User: Which surface of the IDEAL domain-containing protein from Bacillales does this nanobody cover?

Target sequence: MESYFVVTNKNGIKVQCLYYGNKQDNIVSGVETLKYGDILTVADYGKYVFGIGWYILIIVNEEINCFVPIKILEEAINSNNIQLMIELLTEHISLSYQLDKALEYKNKELFLCISNKHRHLQSLIEKISLISSAL

Starting nanobody: QVQLQESGGGLVQAGGSLRLSCAASGSISSNIDFGWYRQAPGKEREQVAGIDNDGSADYADSVKGRFTISRDNDTVYLQMNSLKPEDTAVYYCAAHVLYPFRTFRAYTYWGQGTQVTVSS

Predicted structure:
Amino acid sequence: MESYFVVTNKNGIKVQCLYYGNKQDNIVSGVETLKYGDILTVADYGKYVFGIGWYILIIVNEEINCFVPIKILEEAINSNNIQLMIELLTEHISLSYQLDKALEYKNKELFLCISNKHRHLQSLIEKISLISSAL
Amino acid sequence: QVQLQESGGGLVQAGGSLRLSCAASGSISSNIDFGWYRQAPGKEREQVAGIDNDGSADYADSVKGRFTISRDNDTVYLQMNSLKPEDTAVYYCAAHVLYPFRTFRAYTYWGQGTQVTVSS
């Protein structure tokens, strides 16, 4: 199962990336800003960088490849700055069901609360779908 | 679960050479990078060489040009030339393993170590 993440921090996140050439001395580092709604594909491929630790290959919007420290990705996941795409889609389905239940039970306060969350998540999912189609 | 077995340590005179070997066995991940580390008495363990799955190698500045790490499947070697008394330490083979599925589980497995003593 491939791991797909979505940047869910509205201000994006900054990550230090490594770009590898054919030789050891062709390593270039830089700071990348991953934008809200960016789709991150985490490849099943890492490198243990001498003296530092594990980096993992990510593919941003199926276009840009870079190696990112796994500690940065773990921190981003733990802070909800990026989230698994399957979890976002599952939450969207759950909110849709909860909306139907709030209507069935005529619970106006609950409906308004769930509707707001559902609308924000729907907007993000539409953005993700457009990025996937363009690629 | 990776098990590592080192061999090849010993006593050698300054300017001499030694070749260390490390055999890896157990559950081998496709994301496994090997390293050689050393620890002298009273000092912290330090990485002296590393080799990735593609065979690309890196070295500490103190051993560049004298030490060569190499890999043949699940056996890792450290060729140590022009040895100095400062190279005296216990040398450890390490396997750095990454399981990148969802949670990025990373582990380091260690051998028992092999003593290298360089006499002047």

Expert: It covers the target's strands and loops from V42 to I56, plus a helical face from I70 to I77. Both chains are numbered sequentially, without an antibody scheme. Every structure and binding effect here is computed from a predicted interface, not measured.

User: Starting from that nanobody as the current lead, is binding predicted to be tighter or looser after A57Q/V97Y/F104L?

Expert: Looser, by prediction. In the starting binder, F104 of CDR3 rests against target V42, I56, I70, L73, E74 and I77, while A57 and V97 make only glancing contact. Leucine may cover that largely hydrophobic patch less well, but the mutant has no reliable pose and the edits can't be separated.

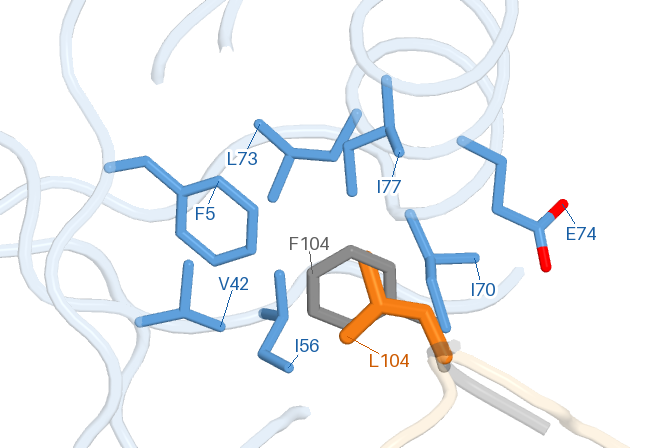
F104L beside target I56, I70 and L73, with the old side chain gray, the new one orange and target residues blue. Only one of the repeated predictions is pictured each time, with dashes for its possible hydrogen bonds; the text follows the consensus of the predictions, so the two can differ.

User: Evaluate N31V/L98G: a better, worse or equivalent predicted binder?

Expert: A far worse predicted binder. N31 in CDR1 hydrogen-bonds to target D44 and the G46 backbone, and L98 in CDR3 lies against target W54 and I70. Valine's side chain can't hydrogen-bond and glycine has none to pack, so either loss could explain why no convincing pose emerges.

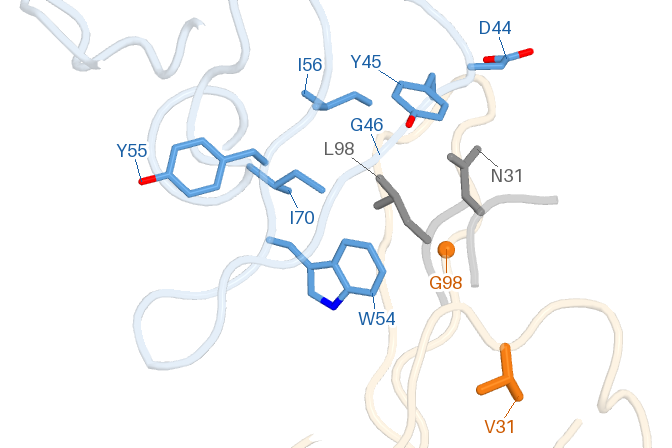
N31V and L98G near target D44, G46, W54 and I70.

User: Is G50Y/D52N/L98W expected to bind more tightly than the current lead?

Expert: No, it is expected to bind far less tightly. In CDR2, G50 grazes target F50 and D52 forms a salt bridge with target K47. The mutant removes that charge and adds large rings at 50 and 98. Crowding is plausible, though the pose is too uncertain to tell.

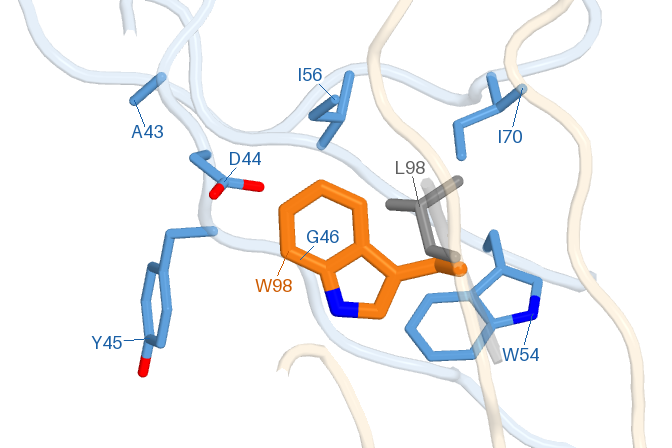
L98W near target W54, I56 and I70.

User: Tighter or looser in the prediction after P100V?

Expert: Predicted tighter, so it becomes the current lead. This CDR3 proline touches target D44 and I56, and valine keeps only the I56 contact. Binder N31 gains packing against target W54 but loses a hydrogen bond to the D44 backbone. Freeing the loop from proline's ring may help, as the contacts show no clear gain.

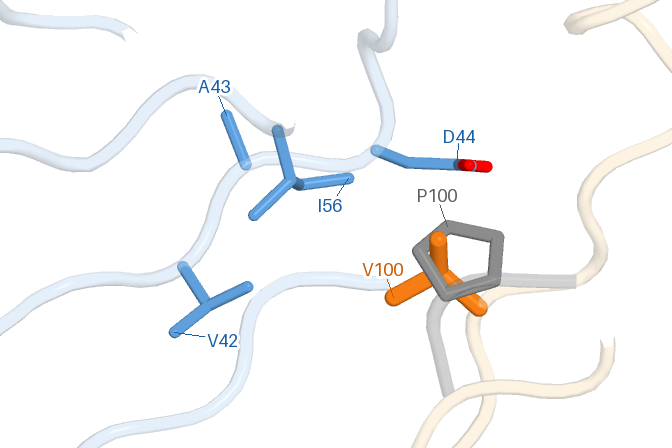
P100V beside target D44 and I56.

User: How does S56A/D58N rate?

Expert: Equivalent in predicted binding, so it isn't kept. In CDR2, position 56 skims target Q24 either way. D58 leans on target F50, whereas N58 only brushes Q24. Neither the hydroxyl nor the charge seems essential here.

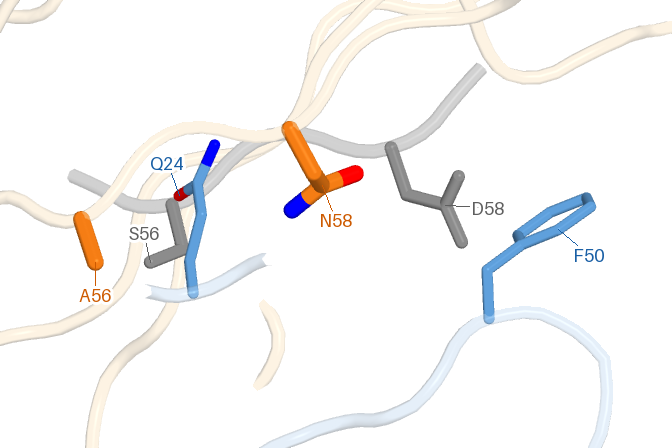
S56A and D58N near target Q24 and F50.

User: Does R102K bind more tightly than the current lead in the model?

Expert: No, about as tightly in the model, and the lead stands. Both positively charged side chains at this CDR3 position lightly touch target S3 and F5. Arginine's faint extra contact with target L84 appears dispensable.

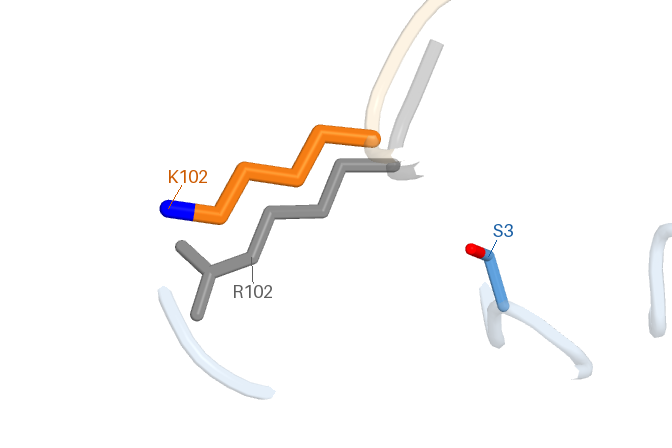
R102K beside target S3.

User: Would you expect tighter or looser binding after I32A?

Expert: Looser is the prediction. I32 in CDR1 grazes target W54, and alanine makes no lasting contact. Binder L98, R102 and F104 actually gain contacts, so the interface explains this poorly. Alanine may be too small to support the loop.

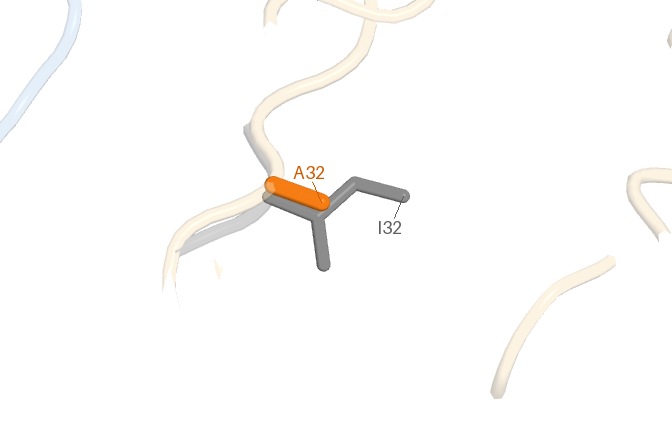
I32A, with no target residue near enough to draw.

User: And I32D: better, worse or equivalent?

Expert: Computed as equivalent, and not carried forward. Aspartate keeps the light touch on target W54, so position 32 apparently needn't be hydrophobic. Elsewhere the changes seem to balance: binder H96 gains a hydrogen bond to target Y48, for example, while D52 loses its salt bridge to target K47.

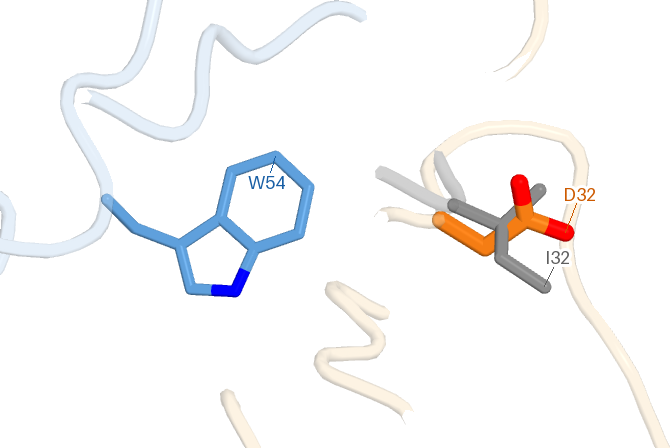
I32D beside target W54.

User: Is D33A/S56D predicted to bind more tightly than the current lead?

Expert: Yes, it is predicted tighter and takes over as the current lead. D33 in CDR1 hydrogen-bonds to the target's Y48 backbone and touches Y48 and W54; alanine keeps only the packing on Y48. D56 gains a salt bridge with target K47, and binder N53 and H96 gain hydrogen bonds to the target's G46 backbone and Y48, respectively. Removing a charge beside aromatic rings could help, as could adding one near lysine.

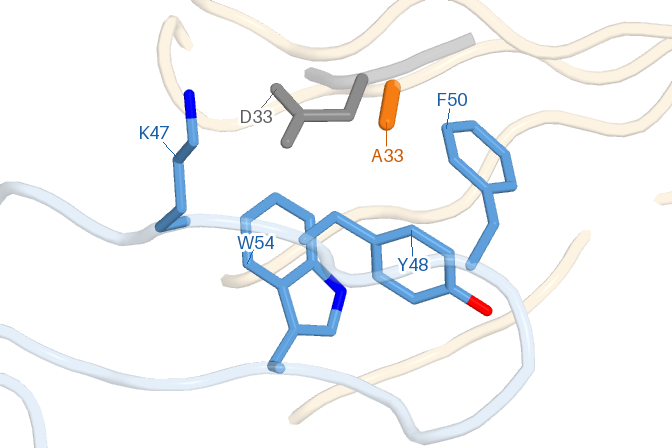
D33A near target K47, Y48, F50 and W54.

User: Tighter or looser modelled binding after F34S/D52G?

Expert: Modelled as far looser. Binder F34 hardly touches target F50 but may brace the nanobody's fold, while D52 pairs with target K47. Shrinking both could unsettle the CDR1 and CDR2 face, although no dependable pose shows how.

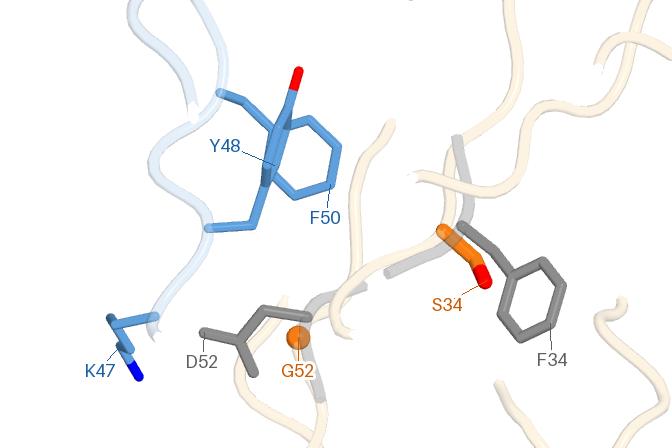
F34S and D52G laid onto the earlier design's pose, near target K47, Y48 and F50.

User: What is the verdict on I32T/A57T/Y107K?

Expert: A better predicted binder, and now the current lead. T32 still grazes target W54, and position 107 in CDR3 has no stable contact before or after. In CDR2, T57 gains a backbone hydrogen bond to target N22, and D58 forms a salt bridge with target K23. D52 now lies against target F50, and both it and D56 lose their bridges to K47. The new hold on N22 and K23 may compensate, but no single edit can be credited.

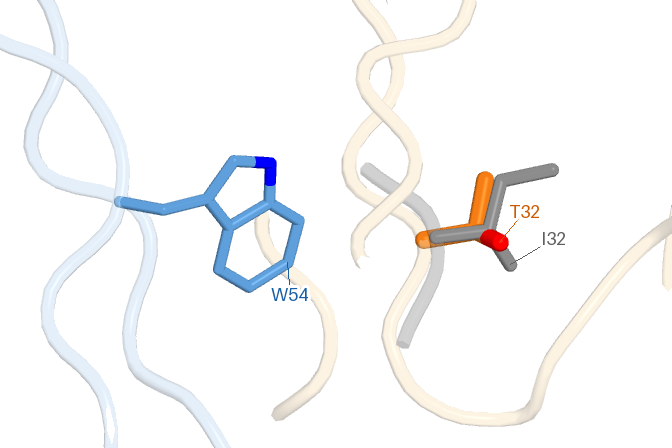
I32T beside target W54.

User: Does F34E come out tighter than the current lead?

Expert: No, predicted binding is about the same, and the edit is dropped. Glutamate brushes target F50 as phenylalanine does, though binder T57 loses its bond to target N22. Neither that bond nor a ring at 34 looks essential. This points toward D52G in the F34S/D52G result, although serine is never tested alone.

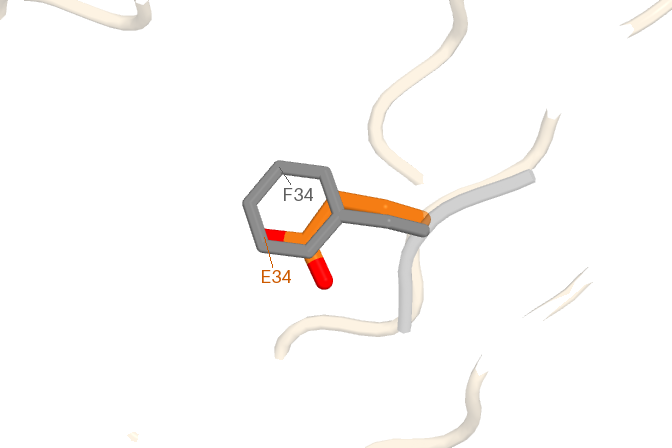
F34E, with no target residue within drawing range.

User: Which way does D54G/F104D move the prediction, tighter or looser?

Expert: Toward looser predicted binding. D54 in CDR2 hydrogen-bonds to target Y45 and forms a salt bridge with K47, while F104 covers the helical face. Neither replacement holds a contact, and the pose shifts. Aspartate probably suits a hydrophobic patch bordered by target E74 poorly, but losing D54 may also contribute.

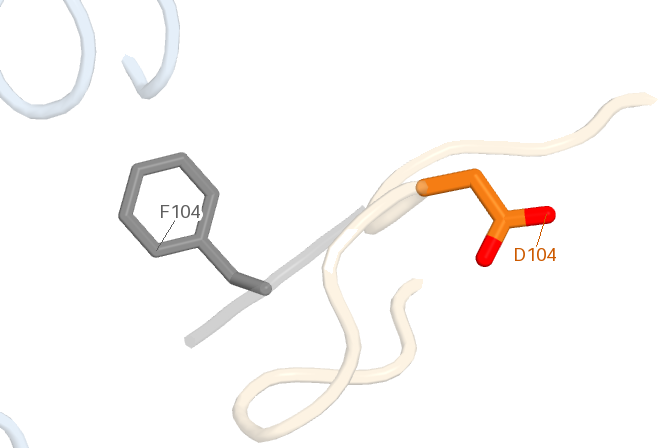
F104D, with the old binder laid onto the new pose and no target residue close enough to draw.

User: Evaluate L98I/F104T against the current lead.

Expert: A worse binder, as computed. I98 keeps target W54 and I70 but loses I56, and T104 retains only I70 from phenylalanine's broad footprint. Binder D52 and D56 regain their bridges to target K47, which apparently can't offset the lost hydrophobic packing.

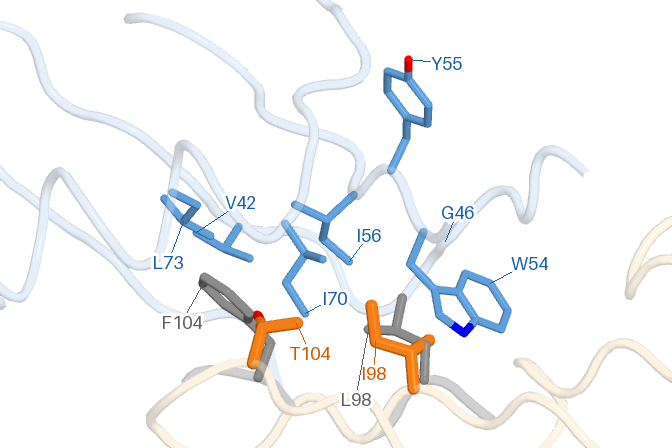
L98I and F104T near target W54, I56, I70 and L73.

User: Should Y99W/F101P/A106G bind more tightly than the current lead?

Expert: No, less tightly according to the prediction. Within CDR3, position 99 stays off the target, and P101 gains contact with target E2 and D44. G106 weakens alanine's packing against target W54, and binder F104 trades target I70 for V42. Proline and glycine may reshape the loop unfavorably.

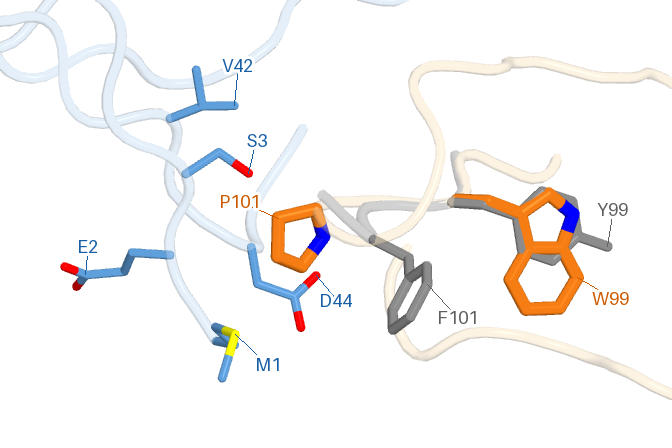
Y99W and F101P near target M1, E2 and D44.

User: Is the call tighter or looser for N31T/F104Q?

Expert: Far looser in the prediction. T31 touches target G46 and W54 but loses asparagine's hydrogen bonds to D44 and G46. Polar Q104 merely skims the patch that phenylalanine covers. Two anchors seem to weaken together.

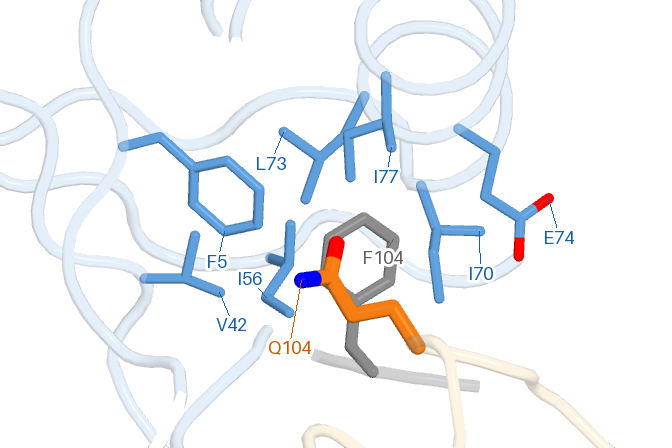
F104Q near target V42, I70, L73 and E74.

User: Which design comes out best overall?

Expert: The one carrying I32T/D33A/S56D/A57T/P100V/Y107K. It has a confidently modelled interface and is predicted to bind far better than the start.

Its sequence: QVQLQESGGGLVQAGGSLRLSCAASGSISSNTAFGWYRQAPGKEREQVAGIDNDGDTDYADSVKGRFTISRDNDTVYLQMNSLKPEDTAVYYCAAHVLYVFRTFRAKTYWGQGTQVTVSS

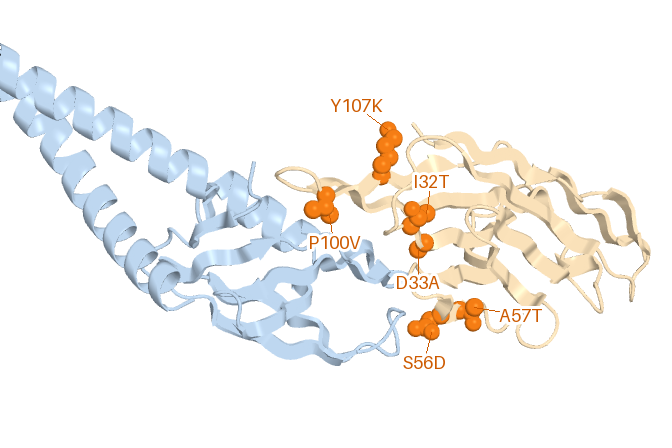
The final complex, with the target pale blue, the binder pale orange and side chains that differ from the start as orange spheres.

User: What does this target want from a binder?

Expert: The predictions favor hydrophobic CDR3 side chains, with phenylalanine at 104 across target I56, I70, L73 and I77, and leucine at 98 against W54, I56 and I70. They favor asparagine at 31 for hydrogen bonds to target D44 and G46, and CDR2 aspartates at 52, 54 and 58 along target Y45, K47, F50 and K23, though individual salt bridges come and go. Binder A33 and H96 meet target Y48, and valine is preferred over proline at 100.

The predictions disfavor alanine at 32, smaller or polar residues at 104, and replacing N31, D52, D54 or L98. Apart from alanine at 32, those warnings come from combined edits, so each position's share remains uncertain.